Interviewer: What is the target?

Designer: The transcriptional regulator MraZ, from a Clostridiales bacterium.

Interviewer: And the site?

Designer: A surface of strands, flanked by loops and helices, that meets mainly the third helix of a 94-residue minibinder. Every structure and outcome here is computed, and none rests on binding measurements.

Interviewer: The target sequence is: MADLELTNGMQDAAAPVMPDMTGLSDEDRALIEKYSHTFTGTFAHTLDSKGRMVIPLAFRDMLGKTFTVAPEFDFKSIAVYPELAYVHMRESHDKALQETGNPERKKYLQWLDAYTFRAQECDGQGRVLLPARLRQIILGEDKDVDIMGAGDHLRIAVRVKCEDQLMDFIANIDSVLANM

The starting binder is: NKKKKKKLKKLLKKLIKVLKKILKLVKQGKTGYGEVFQEIADISEKIMKASDDDEIDDLNADIQQLQDAIQQRNPAAIIALAKRIIKLAKKIAQ

Here is the predicted structure of the unmutated complex.
């Protein structure tokens, strides 16, 4: 039975193919390095019977050994943060609360914190157990999810809802572009 | 259940055949994985519906990693994962 450390063989086999860096300027090397730490792409996964989800191998190094599972800001999808990204996100809320004293933000943060689960790890097969309460609230009975790169973190959402959201975004793309 | 176990064994044997196809494609340096990827996805879905035993959960975790490796066009990962899945599938089918 594989354990957390025994994925080393799979990690070696799954090591990303880096572009040929020979002949690139220092500026181009820096840009490639910057974006090699950005979460991009979408993977279709299915939760197992215990509510565990495989973290795509492409994301594991960037995510780190321990990470935080939390609601996204609107509680309609699940976020998985590298620890540094989580603390930056959480600090930005604290700073905004200190600046405004907004009672709705204070109330929001109480619920965000209550459903944030720190110090999560993958098991030997790269699975994380999504906290049961968070699954029930956000995923309901659906086990088919999309795991999406969202820049500094991963976003997990019910696949059919992701498709609906994408179609809505595309249907309104002209308005979105006009407001950029 | 005897009926579920027989259905699962059939699915596992089919999975092994498809995995041998992807191994052959990768070892030949070919890159057209689309048909085999869809076959793996279809079989994986049926296996997940047929059983929720711990060893099937472990198998499905490896299958999902293989599908990711195919999508990422990572031949080393495809070979390693396909071989591991074949070994596990044979063990379960016994």
């Amino acid at each position: 039975m594989a354990d957390l450390e025994l994925t080393n063989g799979m990690q070696d086999a799954a090591a990303p193919v880096m572009p040929d860096m020979t002949g690139l300027s220092d500026e181009d090397r820096a840009l490639i390095e910057k974006y090699s730490h950005t979460f991009t792409g979408t993977f279709a996964h299915t939760l197992d019977s215990k509510g565990r989800m495989v973290i795509p191998l492409a994301f594991r190094d960037m995510l780190g050994k321990t990470f935080t599972v939390a609601p996204e800001f609107d509680f309609k999808s699940i976020a998985v943060y590298p620890e540094l990204a989580y603390v930056h996100m959480r600090e930005s809320h604290d700073k905004a609360l200190q600046e405004t004293g907004n009672p709705e933000r204070k109330k929001y943060l109480q619920w965000l914190d209550a459903y944030t689960f720190r110090a999560q790890e993958c098991d030997g097969q790269g699975r994380v157990l999504l906290p049961a309460r968070l699954r029930q609230i956000i995923l309901g009975e659906d086990k088919d999810v999309d795991i999406m790169g969202a820049g500094d973190h991963l976003r997990i959402a019910v696949r059919v809802k992701c498709e609906d959201q994408l179609m809505d975004f595309i249907a309104n793309i002209d308005s979105v572009l006009a407001n950029m | 259940n005897k009926k579920k176990k027989k259905k699962l064994k059939k699915l596992l044997k089919k999975l092994i055949k498809v995995l041998k196809k992807i191994l052959k494609l990768v070892k030949q340096g070919k890159t057209g994985y689309g048909e085999v990827f869809q076959e793996i996805a279809d079989i994986s879905e049926k296996i997940m519906k047929a059983s929720d035993d711990d060893e099937i959960d472990d198998l499905n975790a490896d299958i999902q990693q293989l599908q990711d490796a195919i999508q990422q066009r990572n031949p080393a990962a495809i070979i390693a994962l396909a071989k591991r899945i074949i070994k596990l599938a044979k063990k379960i089918a016994q």

Rate p.Met48Leu, p.Gln65Arg and p.Ala80Leu together in the binder: helps, hurts, or neutral?

Designer: Hurts, by prediction. Binder Gln65 touches target Val54 and hydrogen-bonds to Arg60. Arg65 loses both interactions and puts positive charge beside Arg60, a plausible penalty. Leu48 adds target Asp48 and Leu80 grazes target Leu6, but no mutation is isolated.

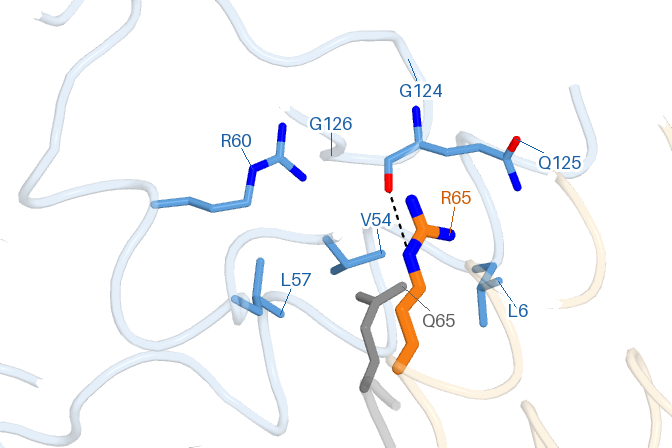
The p.Gln65Arg site near Val54, Arg60 and Gln125, with the old side chain gray, the new one orange and target residues blue. Here and below, any dashes link polar atoms that lie close in one sampled model; a bond that most other predictions lack is treated as absent in the text.

Interviewer: What happens to affinity with p.Gln65His, p.Asp68Leu and p.Leu81Glu?

Designer: Predicted affinity falls sharply, and the mutant cannot be placed reliably. Binder Asp68 originally hydrogen-bonds to target His45, which a leucine side chain cannot do, and Leu81 rests against target Met10. The cause remains uncertain.

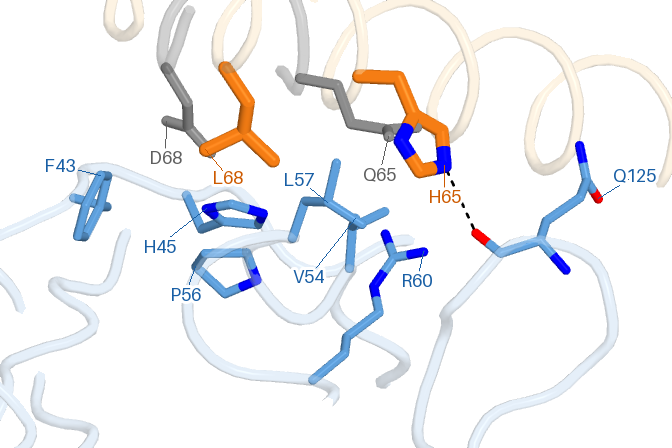
Mutations p.Gln65His and p.Asp68Leu with target Phe43, His45, Val54 and Arg60.

Interviewer: Does p.Ala61Met impair binding?

Designer: Yes, modelled binding is impaired. Alanine meets only target Arg127, while methionine also reaches Asp48, Met53 and Val54. However, binder Asp57 loses its salt bridge to target Arg52, and Asp58 loses target Gln125. The extra bulk probably disturbs these neighbours.

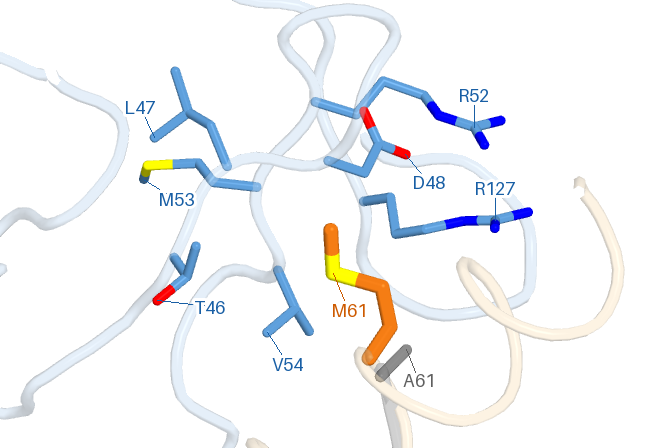
Mutation p.Ala61Met with target Asp48, Met53, Val54 and Arg127.

Interviewer: Before I order p.Gln65Leu, does it hurt binding?

Designer: No, it is predicted to help, and becomes the working design. Leucine trades hydrogen bonds with target Arg60 and Gln125 for nonpolar contact with Val54 and Leu57. Binder Ala61 and Gln64 also settle against Val54. Covering this hydrophobic patch seems worth more than the lost bonds.

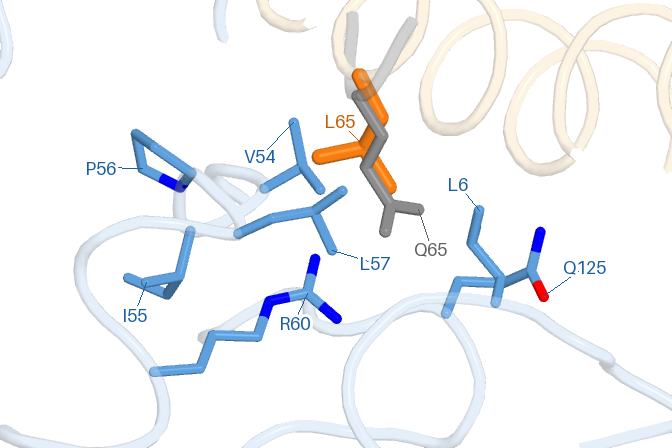
Mutation p.Gln65Leu with target Val54, Leu57, Arg60 and Gln125.

Interviewer: Claim: a mutant with p.Ala61Val, p.Gln64Ala and p.Leu81Tyr binds about as well as the working design. True or false?

Designer: False; predicted binding is far worse. Ala64 lacks glutamine's hydrogen bond to the target Thr46 backbone and its contact with Val54. Val61 keeps the same partners, and Tyr81 gains target Met10. Shortening residue 64 is a likely cost, though the effects are inseparable.

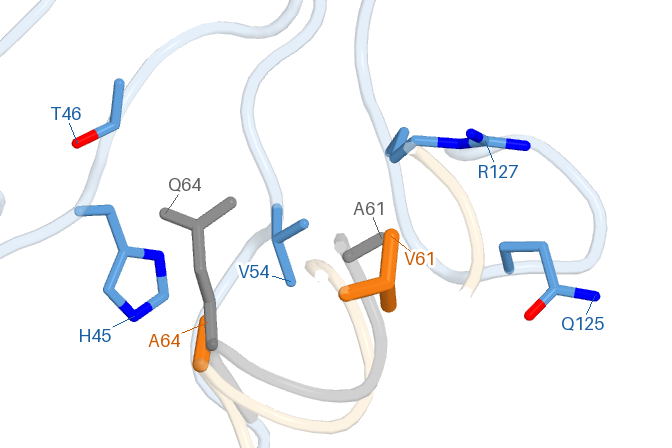
Mutations p.Ala61Val and p.Gln64Ala with target His45, Thr46, Val54 and Arg127.

Interviewer: Is the p.Arg84Lys mutant a stronger binder?

Designer: No, it is computed to be equivalent, so arginine stays. The positive charge is preserved, and contact simply moves from target Leu6 to Met10.

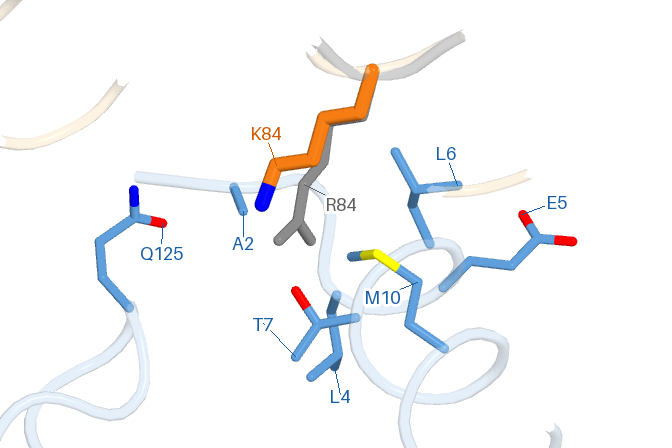
Mutation p.Arg84Lys with target Leu6 and Met10.

Interviewer: How would you rate p.Leu65Met with p.Leu81Gln?

Designer: They are predicted to hurt badly. The binder shifts, Met65 only brushes target Val54 and loses Leu57, and Gln81 gives up a faint contact with Leu57. Binder Ala61 and Gln64 leave Val54 too. Flexible methionine may fit less well than branched leucine, but Gln81 could be responsible.

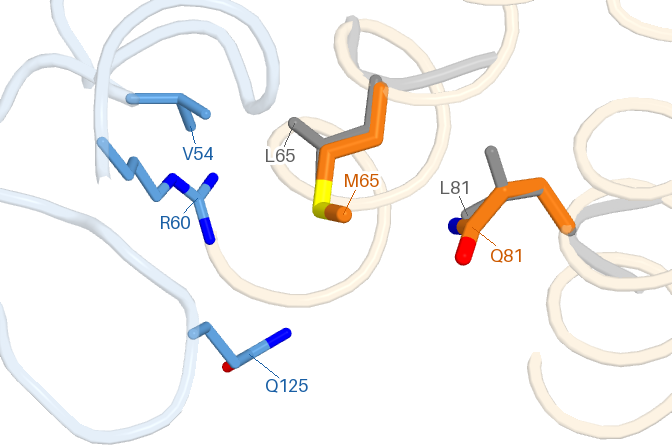
Mutations p.Leu65Met and p.Leu81Gln, with the old binder laid onto the new pose, and target Val54, Arg60 and Gln125.

Interviewer: What do p.Gln38Arg, p.Asp62Thr and p.Leu88Arg do to affinity?

Designer: Predicted affinity rises, and all three enter the working design. Arg88 hydrogen-bonds to target Gln125, where leucine had no stable partner. Residue 62 skims Gln125 either way, and residue 38 has no lasting contact. The new bond may explain the gain, but it is not isolated.

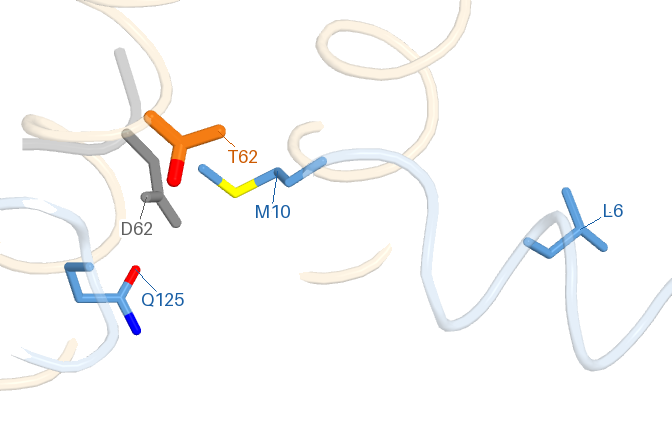
Mutation p.Asp62Thr with target Leu6, Met10 and Gln125.

Interviewer: Do p.Leu65Gln and p.Ala80Lys impair binding?

Designer: Yes, severely in the prediction. Gln65 bonds to the target Gln125 backbone but abandons Val54, Pro56 and Leu57. Lys80 reaches target Leu6 and the Asp12 backbone, yet the binder shifts and Gln64 loses its bond to Thr46. The new polar contacts apparently cannot compensate.

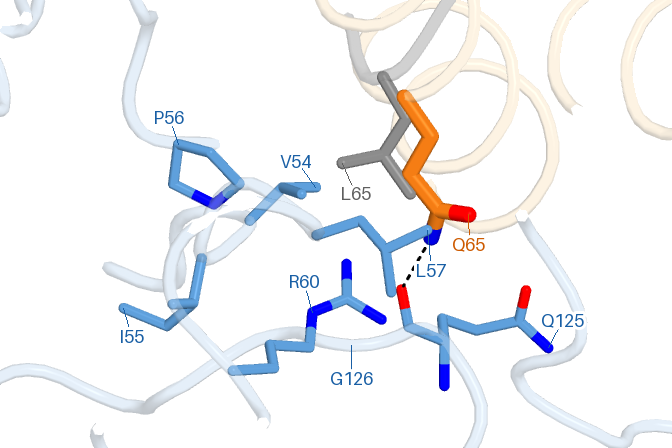
Mutation p.Leu65Gln with target Val54, Pro56, Leu57 and Gln125.

Interviewer: Before I order p.Leu65Gln with p.Arg84Ile, does that pair hurt?

Designer: Yes, expected binding suffers greatly. Gln65 again leaves the hydrophobic patch. Ile84 meets target Leu6, where arginine skimmed Thr7 and Met10, and binder Arg88 swaps its Gln125 bond for a salt bridge to target Asp3. Either mutation could contribute.

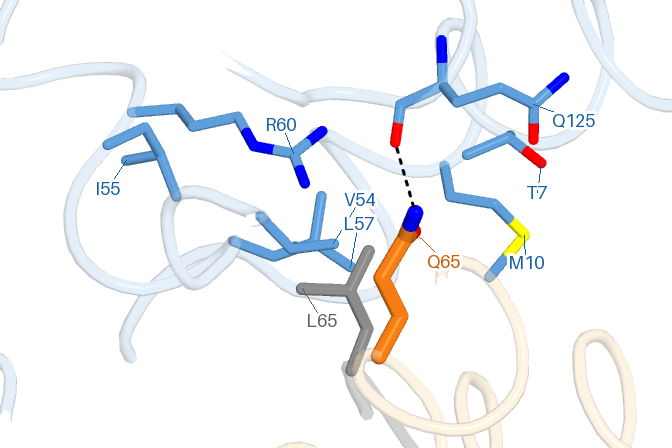
Mutation p.Leu65Gln with target Val54, Leu57, Arg60 and Gln125.

Interviewer: True or false: p.Arg84Lys on the current working design leaves binding about equal.

Designer: True, as modelled, and it is not kept. Both side chains only graze target Met10, so there seems little to lose.

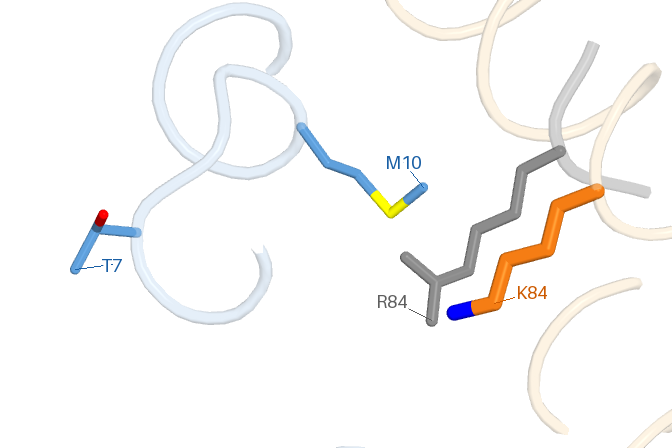
Mutation p.Arg84Lys with target Thr7 and Met10.

Interviewer: Do p.Gly32Asp and p.Asp57Glu make a stronger binder?

Designer: Yes, stronger by prediction, and both join the working design. Glu57 retains the salt bridges to target Lys50 and Arg52 and adds hydrogen bonds to Ser49, backbone included, despite the nearby negative Asp48. Its longer reach probably suits this loop. Asp32 makes no lasting target contact, although an indirect effect is possible.

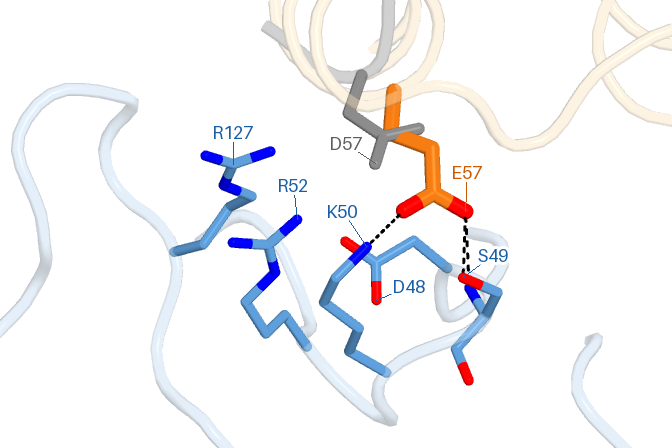
Mutation p.Asp57Glu with target Asp48, Ser49, Lys50 and Arg52.

Interviewer: In that background, does p.Arg84Lys help, hurt, or neither?

Designer: The prediction is neutral, and arginine remains. Lysine touches target Met10 more lightly, suggesting that close contact here matters little.

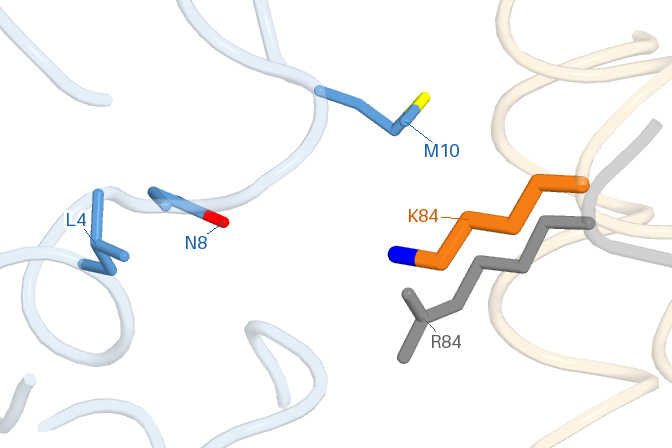
Mutation p.Arg84Lys with target Leu4, Asn8 and Met10.

Interviewer: What happens to affinity with p.Ala76Lys?

Designer: Computed affinity holds steady, so alanine stays. Either residue only brushes target Ala13, and the added charge finds no partner.

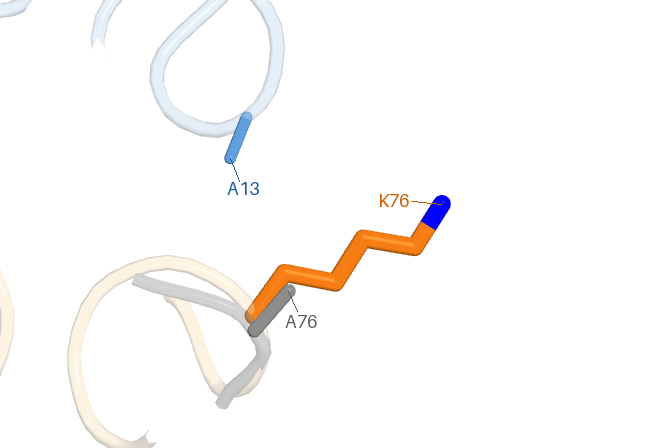
Mutation p.Ala76Lys with target Ala13.

Interviewer: Does p.Leu65Gln alone impair binding?

Designer: Yes, predicted binding weakens. Contacts with target Val54, Pro56 and Leu57 give way to a bond with the Gln125 backbone. Binder Ala61 loses Val54, and Gln64 switches its bond from the target backbone at Thr46 to Ala44. Leucine appears to hold its neighbours in place too.

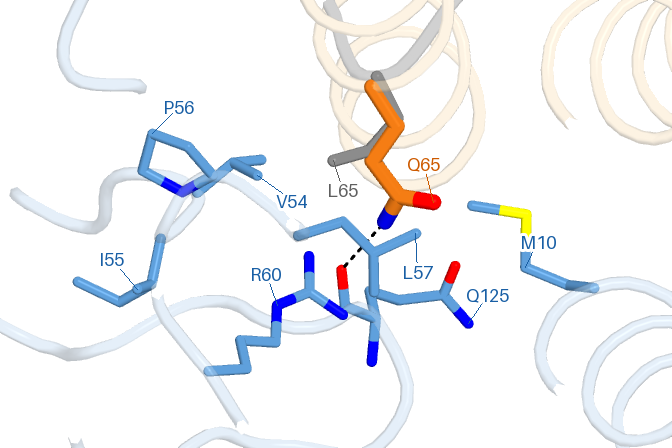
Mutation p.Leu65Gln with target Val54, Pro56, Leu57 and Gln125.

Interviewer: Would I hurt binding by ordering p.Lys13Arg with p.Tyr33Phe?

Designer: No, they are predicted to be essentially neutral, and are not adopted. Both are conservative changes at positions without sustained target contact.

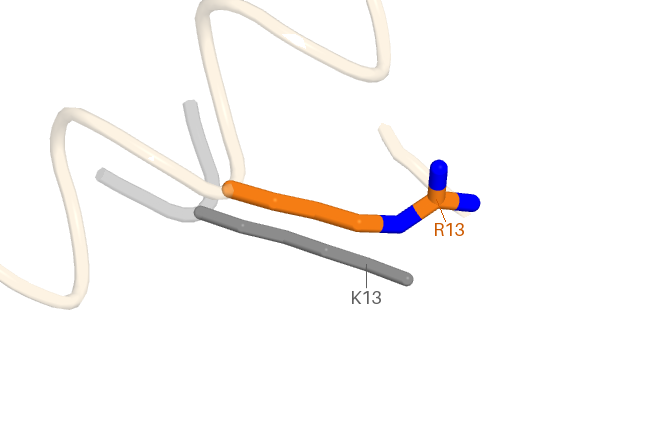
Mutation p.Lys13Arg, with no target residue close enough to be drawn.

Interviewer: Which design is best overall?

Designer: The one carrying p.Gly32Asp, p.Gln38Arg, p.Asp57Glu, p.Asp62Thr, p.Gln65Leu and p.Leu88Arg. It is predicted to bind far better than the start, with a confidently modelled interface.

Its sequence is: NKKKKKKLKKLLKKLIKVLKKILKLVKQGKTDYGEVFREIADISEKIMKASDDDEIEDLNATIQLLQDAIQQRNPAAIIALAKRIIKRAKKIAQ

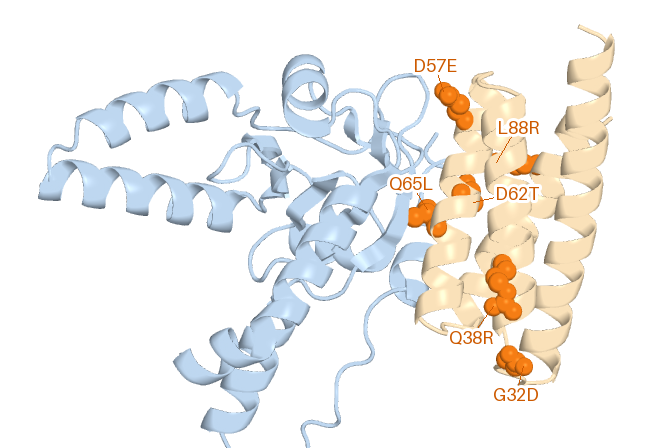
The final complex, with the target pale blue, the binder pale orange and side chains that differ from the start as orange spheres.

Interviewer: So what does this target want from a binder?

Designer: The predictions favor a third helix with a hydrophobic centre and polar flanks. The clearest preferences are leucine at binder position 65, against target Val54, Pro56 and Leu57, and small alanine at 61.

On one flank, acidic binder residues Asp54, Glu57 and Asp58 meet the target's positive Lys50, Arg52 and Arg127. On the other, binder Gln64 and Asp68 hydrogen-bond to the target's Thr46 backbone and His45. From the fourth helix, Arg88 reaches target Gln125 and Leu81 rests on Met10. The evidence for these comes from modelled contacts and combined mutations, so it is less direct.

The predictions argue against polar or positive side chains at binder position 65 and bulk at 61, and suggest caution in replacing Gln64, Asp68 or Leu81. Lysine is tolerated at 76 or 84 but brings no predicted gain.